The target is an HTH (helix-turn-helix) domain-containing protein from Pasteurellaceae: MDNLKPNAEIYHNPSREYISRLLTELQQHMSTSQIAKRLGVNRSTIYNYLREETDQRFTPCPYAVQFTLEVLLKSLKD

The starting binder is a nanobody of 116 residues: EVQLVESGGGLVQAGGSLGLSCSASGLTFSDVSMGWYRQAPGKQREFVARITEVGITQYADTVKGRFTISRDNAKNTVYLQMNSLKPEDTAVYYCSSVSDLTGTYWGQGTLVTVSS

Computed backbone of the complex, before any changes:
Amino acid sequence: MDNLKPNAEIYHNPSREYISRLLTELQQHMSTSQIAKRLGVNRSTIYNYLREETDQRFTPCPYAVQFTLEVLLKSLKD
Amino acid sequence: EVQLVESGGGLVQAGGSLGLSCSASGLTFSDVSMGWYRQAPGKQREFVARITEVGITQYADTVKGRFTISRDNAKNTVYLQMNSLKPEDTAVYYCSSVSDLTGTYWGQGTLVTVSS
């Protein structure tokens, strides 16, 4: 069950620190490859969200991916 | 057979520093993510730090800024430098390896005791 009303203009937080916190919590329950499969992205894409923001390969996490991570976390905590 | 062997645990005063190491064998070290977890008496094992095969690091909020994970692929070794230690850091520290092909392996643990 998902009660969130998605809105990128209001809720998008692509900061590495926020996205890394979401991913670190998920990684206690799922491998990075399992997370990537649930998101429909490559594992390397997940790594690019986690790189230091000064790294040329750093990619800010798109809101759609952020939202899916938040939904996945809520489903594990329930 | 995969083996992970932790070393460097011991007794240290609050505010002090301690370096842990974990030697890995029986795996292709450069292909795996390495990590540290800890378990205090009566508590569940908790995540401390992870370093991926490409060198990306992640830390638990409780240790961020105080602990540093690193790896030396030439020596098949992962390290955890622990600074500004607190009594609540007292735990058995476990080395872990994660591979999509082989899954997760754990070491036997090394005890860190931080005295006040």
């Amino acid at each position: 069950m998902d009660n969130l009303k998605p809105n990128a203009e209001i809720y998008h937080n692509p900061s590495r620190e926020y996205i890394s916190r979401l991913l670190t919590e998920l990684q206690q329950h799922m491998s990075t490859s399992q997370i990537a499969k649930r998101l429909g992205v490559n594992r390397s894409t997940i790594y690019n969200y986690l790189r230091e923001e000064t790294d040329q390969r750093f990619t800010p996490c798109p809101y759609a991916v952020q939202f899916t991570l938040e939904v996945l976390l809520k489903s594990l905590k329930d | 057979e995969v083996q992970l062997v932790e070393s460097g645990g011991g007794l240290v005063q609050a505010g002090g520093s301690l370096g842990l190491s974990c030697s890995a064998s029986g795996l292709t070290f450069s292909d795996v993510s390495m990590g540290w977890y800890r378990q205090a008496p009566g508590k569940q094992r908790e995540f401390v730090a992870r370093i991926t095969e490409v060198g990306i690091t992640q830390y638990a909020d409780t240790v961020k800024g105080r602990f540093t994970i690193s790896r030396d692929n030439a020596k098949n070794t992962v390290y955890l430098q622990m600074n500004s230690l607190k009594p609540e850091d007292t735990a058995v520290y476990y080395c872990s390896s994660v591979s999509d092909l082989t899954g997760t392996y754990w070491g036997q643990g090394t005890l860190v005791t931080v005295s006040s």

The site on the target is mostly helical. It takes in R16, S20, R21 and T24, the stretch from Q27 to Q34, and R43, Y47, L50 and R51, with M30, S31 and R51 lying in loops. Numbering runs sequentially along each chain and follows no antibody scheme.

All structures and binding changes here are computed by a model that predicts and assesses each interface, and none is measured. Each mutant edits the binder's antigen-binding loops, CDR1 to CDR3, and is built on the running best, initially the starting sequence.

The first mutant makes S33→T in CDR1 and D100→S in CDR3. The model cannot place the starting binder reliably, so neither old residue has known partners. Predicted binding after these edits is worse than that of the running best. The mutant's placement is also uncertain, leaving no contacts to explain the decline.

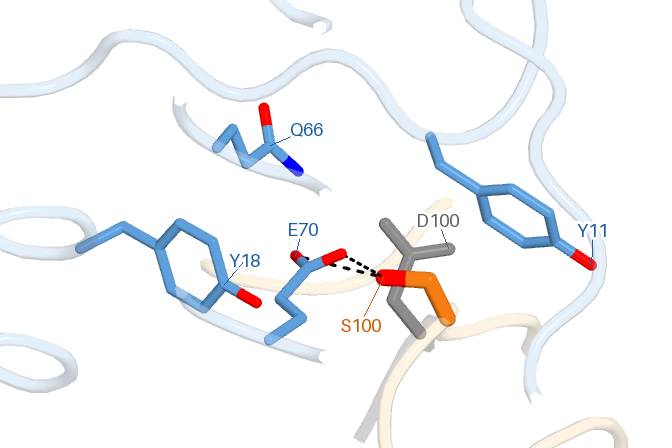
Binder edit D100→S is shown with the old side chain in gray, the new one in orange, and target Y11, Y18, Q66 and E70 in blue. Only one of the repeated predictions is pictured each time, with dashes for its possible hydrogen bonds; only those that persist from model to model count as bonds in the text.

I56→T and T57→P change neighbors in CDR2, again without established contacts. From what the model says, the pair likely diminishes binding. No dependable complex emerges. Threonine offers less nonpolar surface and proline restricts the backbone, but either explanation is a guess.

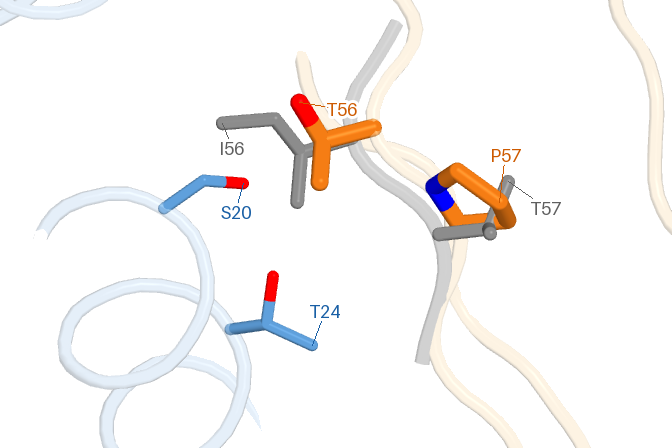
Binder edits I56→T and T57→P appear with target S20 and T24.

S33→T is next paired with Q58→E, which turns a CDR2 amide into an acid. Neither old residue has an assignable partner. Relative to the running best, this mutant is predicted to bind worse. Its position is unresolved too, and although S33→T has now appeared in two setbacks, neither isolates it.

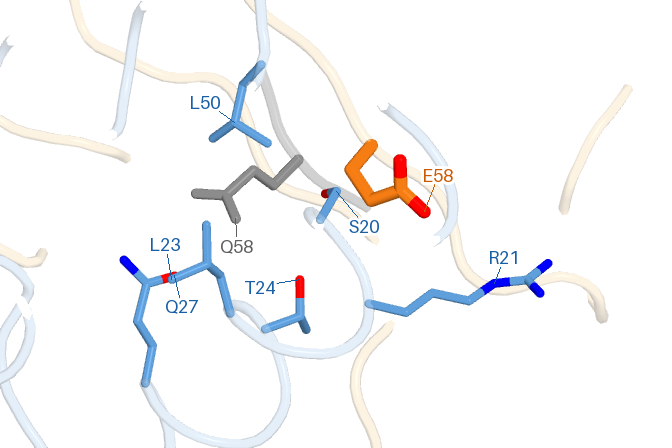
Binder edit Q58→E is drawn with target S20, R21, T24, Q27 and L50.

E53→D shortens an acid in CDR2, and I56→F puts an aromatic ring nearby, both at positions with no defined contacts. This variant is expected to show stronger binding than the running best. The complex now takes a definite shape: D53 forms a salt bridge with target R43, and F56 lies against target Y47, L50 and R51. A charge pair beside a nonpolar contact could anchor the loop, though the credit cannot be divided. Both edits are carried forward.

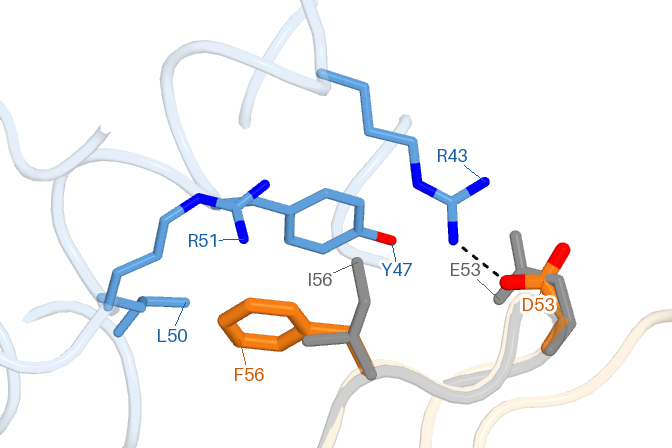
Binder edits E53→D and I56→F are shown with target R43, Y47, L50 and R51.

Q58→F and D100→A replace polar groups in CDR2 and CDR3. Q58 hydrogen-bonds to target Q27 and touches target L50, while D100 hydrogen-bonds to target S31 and rests against target Q34. Taken together, the edits appear in the model to disfavor binding strongly. The binder no longer has a reliable position, plausibly because neither new side chain can form hydrogen bonds.

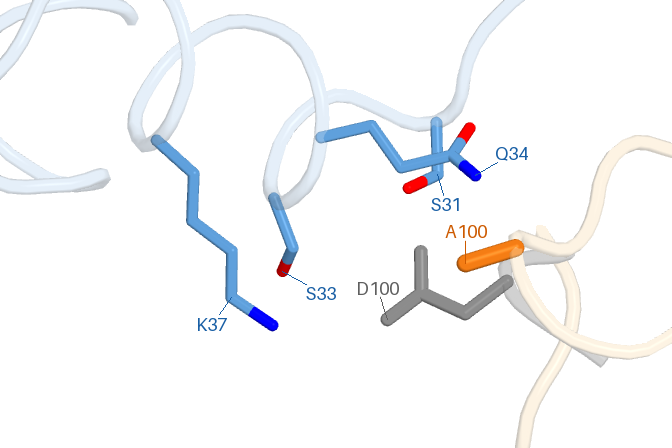
Binder edit D100→A appears with target S31, S33, Q34 and K37.

R50→S and F56→L shrink two CDR2 residues. R50 lies along target Q27 and hydrogen-bonds to it, and F56 covers target Y47, L50 and R51. Computed binding after these edits is far worse than that of the running best. New contacts cannot be assigned. Serine may be too short to reach target Q27, and leucine may fit differently from the ring.

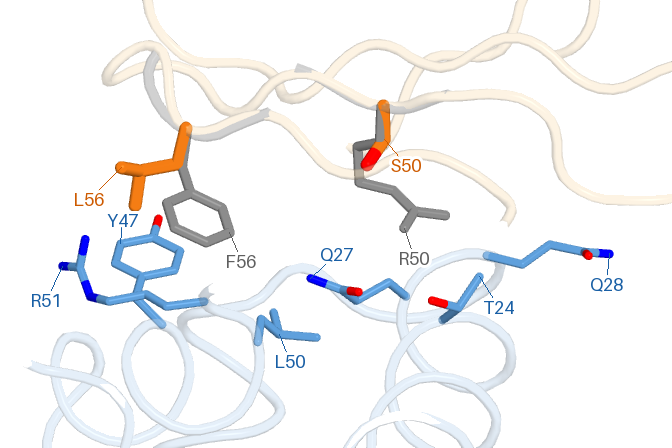
Binder edits R50→S and F56→L are drawn with target Q27, Y47, L50 and R51.

F56→N puts an amide where the ring meets target Y47, L50 and R51, and S99→Y enlarges a CDR3 residue that only grazes target S31. According to the model, the pair likely diminishes binding a great deal. The docking becomes uncertain. Asparagine may be too polar for that patch, or tyrosine may crowd CDR3.

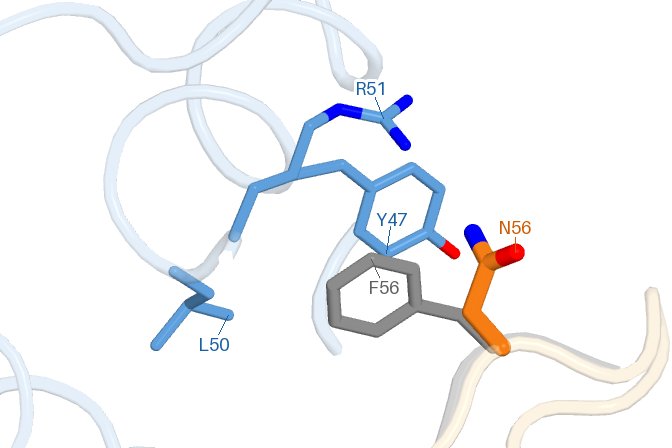
Binder edit F56→N is shown with target Y47, L50 and R51.

V32→A trims a CDR1 residue with no consistent target contact, and T104→S trims a CDR3 residue that hydrogen-bonds to the backbone of target Q28. Relative to the running best, the mutant is predicted to bind better. A32 still has no regular partner, and S104 only brushes target Q28, so the contacts do not explain the gain. Both edits join the running best.

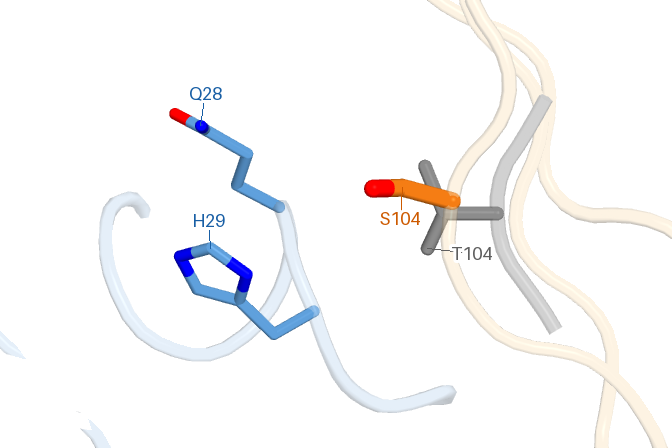
Binder edit T104→S appears with target Q28 and H29.

In CDR2, T52→L removes a hydroxyl that hydrogen-bonds to target Y47, and D53→E lengthens the acid paired with target R43. This variant is expected to show weaker binding than the running best. L52 rests against target Y47, and E53 keeps the salt bridge. Two larger side chains may fit awkwardly in a loop that also carries F56, but the contacts do not establish this.

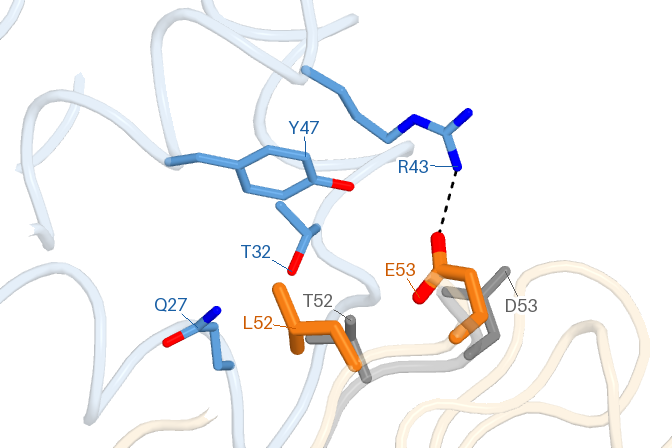
Binder edits T52→L and D53→E are drawn with target Q27, T32, R43 and Y47.

T52→A removes the same hydroxyl bonded to target Y47, while F56→I restores isoleucine where the ring touches target Y47, L50 and R51. As a pair, they appear to disfavor modelled binding heavily. A52 touches target Y47 and I56 keeps the ring's partners, but the binder shifts. Binder Q58 and D100 gain hydrogen bonds to target T24 and S33 respectively, and binder D61 gains a salt bridge to target R21. Meanwhile binder Y37 leaves target Q28, binder V98 leaves target M30, and binder K64 loses its salt bridge to target E52. Shrinking both residues may leave too little bulk around target Y47, a cost the new polar contacts would not repay.

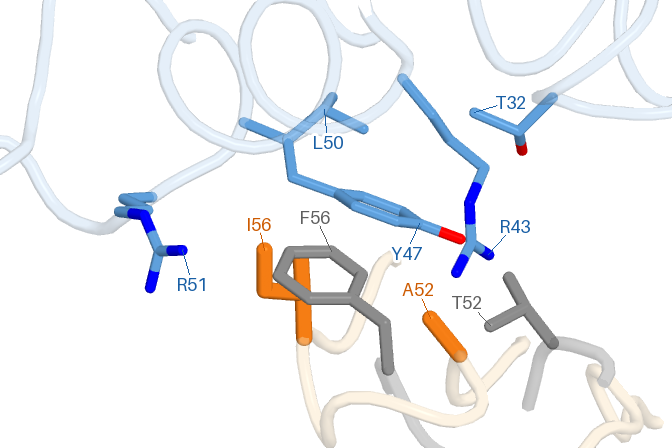
Binder edits T52→A and F56→I are shown with target T32, R43, Y47, L50 and R51.

D53→N neutralizes the partner of target R43, and F56→V reduces the side chain lying on target Y47, L50 and R51. Predicted binding afterward is far worse than that of the running best. The model finds no trustworthy arrangement, perhaps because charge attraction and nonpolar coverage are reduced at once.

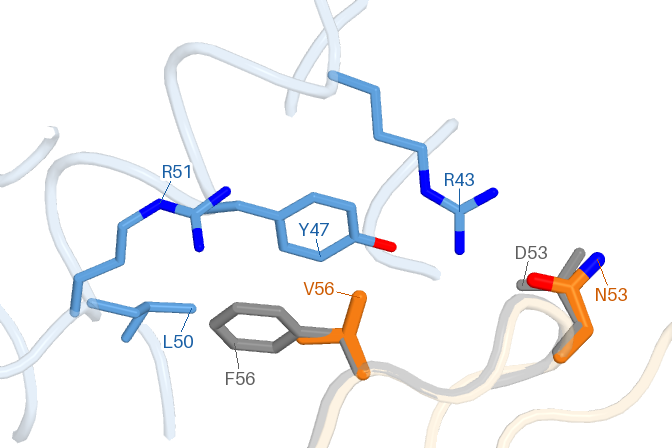
Binder edits D53→N and F56→V appear with target R43, Y47, L50 and R51.

T52→P comes with D100→G. T52 hydrogen-bonds to target Y47, while D100 bonds to target S31 and has a backbone hydrogen bond with target Q34. From what the model says, these edits likely diminish binding sharply. The complex is too uncertain to read. Proline constrains a backbone and glycine loosens one, so either loop could lose its shape along with its polar contacts.

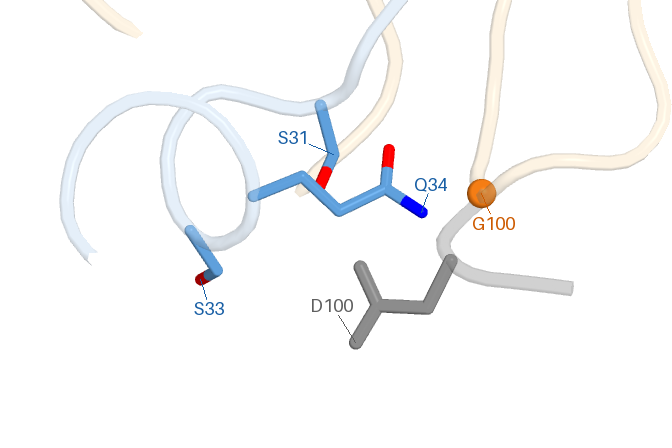
Binder edit D100→G is drawn with target S31, S33 and Q34.

R50→E reverses the charge of the residue bonded to target Q27, and V54→L enlarges a CDR2 residue touching target Y47. Relative to the running best, the mutant is computed to bind far worse. It has no settled placement. Glutamate cannot donate hydrogen bonds as arginine does, and leucine may be too bulky here, so either could be responsible.

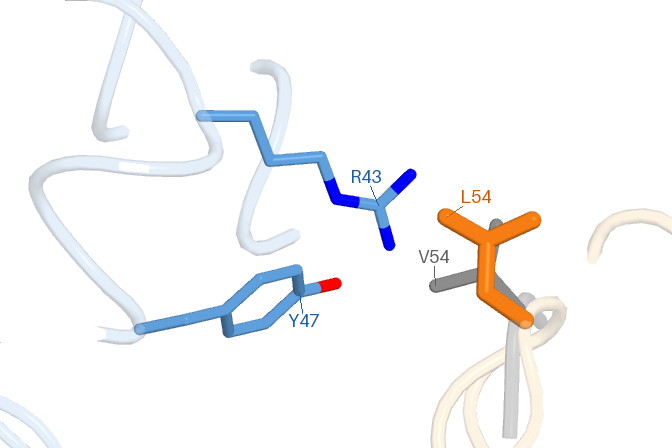
Binder edit V54→L is shown with target R43 and Y47.

T52→L is now combined with F56→I, replacing the hydroxyl bonded to target Y47 and the ring over target Y47, L50 and R51. This variant is expected to show stronger binding than the running best. L52 leans on target Y47, and I56 retains the ring's partners. Hydrogen bonds appear from binder D53 to target Y47 and from binder Q58 to target S20, with a backbone bond between binder T57 and target R16, although binder K64 loses its salt bridge to target E52.

This mutant differs from the earlier one carrying T52→A and F56→I only at position 52. That isolates a predicted preference for leucine over alanine alongside I56, probably because leucine fills more space against target Y47. Both edits are carried forward.

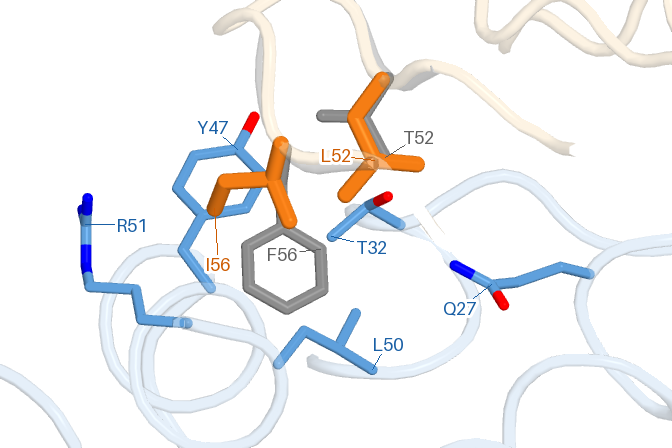
Binder edits T52→L and F56→I appear with target Q27, T32, Y47, L50 and R51.

I56→P alters the residue nestled against target Y47, L50 and R51, and D100→S alters the one now hydrogen-bonded to target S31 and S33. Taken together, they appear to disfavor predicted binding greatly. No clear interface remains. Proline may distort CDR2, and serine may lack the reach and charge to hold the target's hydroxyls.

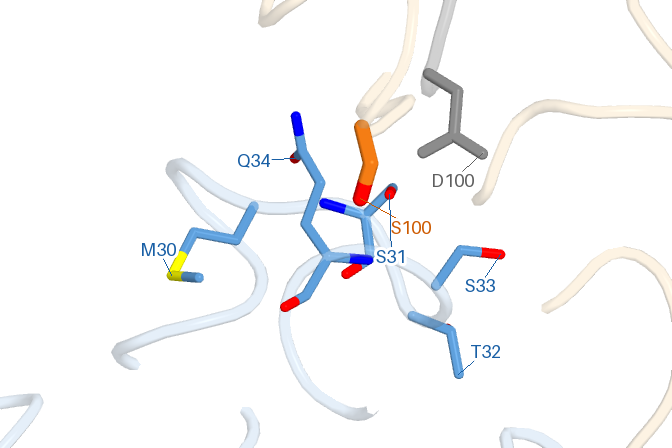
Binder edit D100→S is drawn with target M30, S31, T32, S33 and Q34.

L52→V shortens the side chain against target Y47, and V98→E places an acid where CDR3 touches target M30 and S31. Modelled binding after these edits is far worse than that of the running best. The binder cannot be located with confidence. Valine may underfill the space at 52, and burying a charge beside methionine is likely costly.

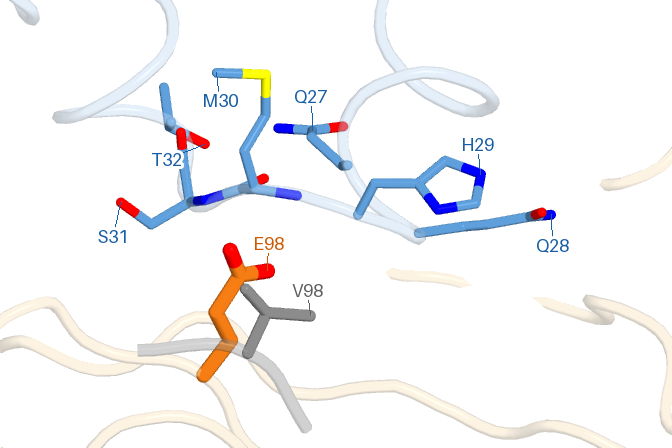
Binder edit V98→E is shown with target Q27 through T32.

D53→E lengthens the acid that now hydrogen-bonds to target Y47, and T102→S changes a CDR3 residue with no lasting target contact. In the model, the pair likely enhances binding. E53 keeps that bond, lies against target Y47 and also hydrogen-bonds to target T32, while S102 remains without a steady partner. Binder K64 also no longer sits near the like charge of target R16. Glutamate's reach is a plausible cause, though it is not isolated. Both edits enter the running best.

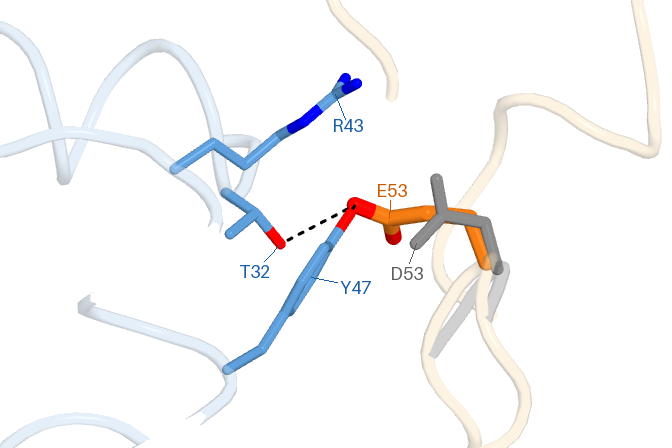
Binder edit D53→E appears with target T32, R43 and Y47.

R50→S cuts back the side chain resting on target Q27, and D100→L replaces the acid bonded to target S31 and S33. Relative to the running best, this mutant is predicted to bind far worse. Its contacts are indeterminate, but serine probably leaves a gap, and leucine cannot accept hydrogen bonds through its side chain.

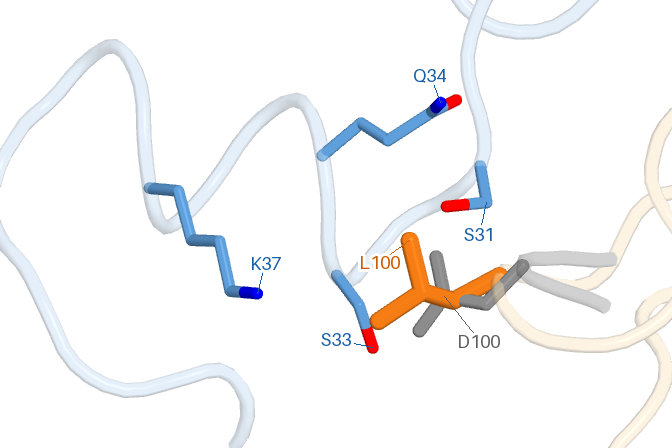
Binder edit D100→L is drawn with target S31, S33, Q34 and K37.

E53→F and V54→P change neighbors that both touch target Y47, with E53 also hydrogen-bonding to it and to target T32. This variant is expected to show much weaker binding than the running best. The model cannot seat it reliably, possibly because phenylalanine gives up those bonds while proline reshapes the loop.

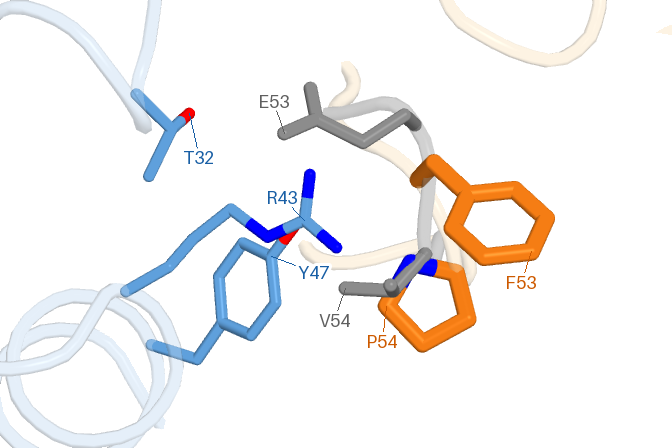
Binder edits E53→F and V54→P are shown with target T32, R43 and Y47.

The best design overall is the one produced by D53→E and T102→S: EVQLVESGGGLVQAGGSLGLSCSASGLTFSDASMGWYRQAPGKQREFVARILEVGITQYADTVKGRFTISRDNAKNTVYLQMNSLKPEDTAVYYCSSVSDLSGSYWGQGTLVTVSS

It has a confidently modelled interface and is predicted to bind far better than the start. Its net edits are V32→A, T52→L, T102→S and T104→S, since positions 53 and 56 have returned to their original residues.

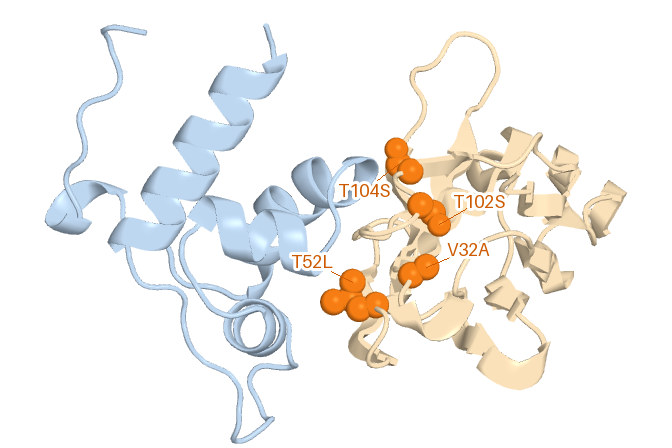
The final complex shows the target in pale blue and the binder in pale orange, with side chains that differ from the start as orange spheres.

The predictions favor a binder whose CDR2 surrounds target Y47 with nonpolar side chains of matched size: L52, V54 and I56, the last also covering target L50 and R51. Binder positions 52 and 56 seem best chosen together, as threonine with phenylalanine or, better, leucine with isoleucine. Position 53 favors an acid, with glutamate reaching target T32 and Y47 in the final loop.

Around this core, the favored design keeps a long R50 against target Q27 and an amide at 58 for hydrogen bonds to target S20, T24 and Q27. In CDR3 it keeps a nonpolar V98 at target M30 and an aspartate at 100 for target S31 and S33. The framework contributes too, though it is never edited: binder Y37 and W106 meet target Q28, binder F47 meets target T24, and binder D61 pairs with target R21.

The predictions argue against prolines in CDR2, small or polar residues at 56, shrinking 52 and 56 together, a charge at 98, and replacing binder R50, Q58 or D100. Because the edits come in pairs, most of these cautions rest on combined effects and remain inferences for any single position.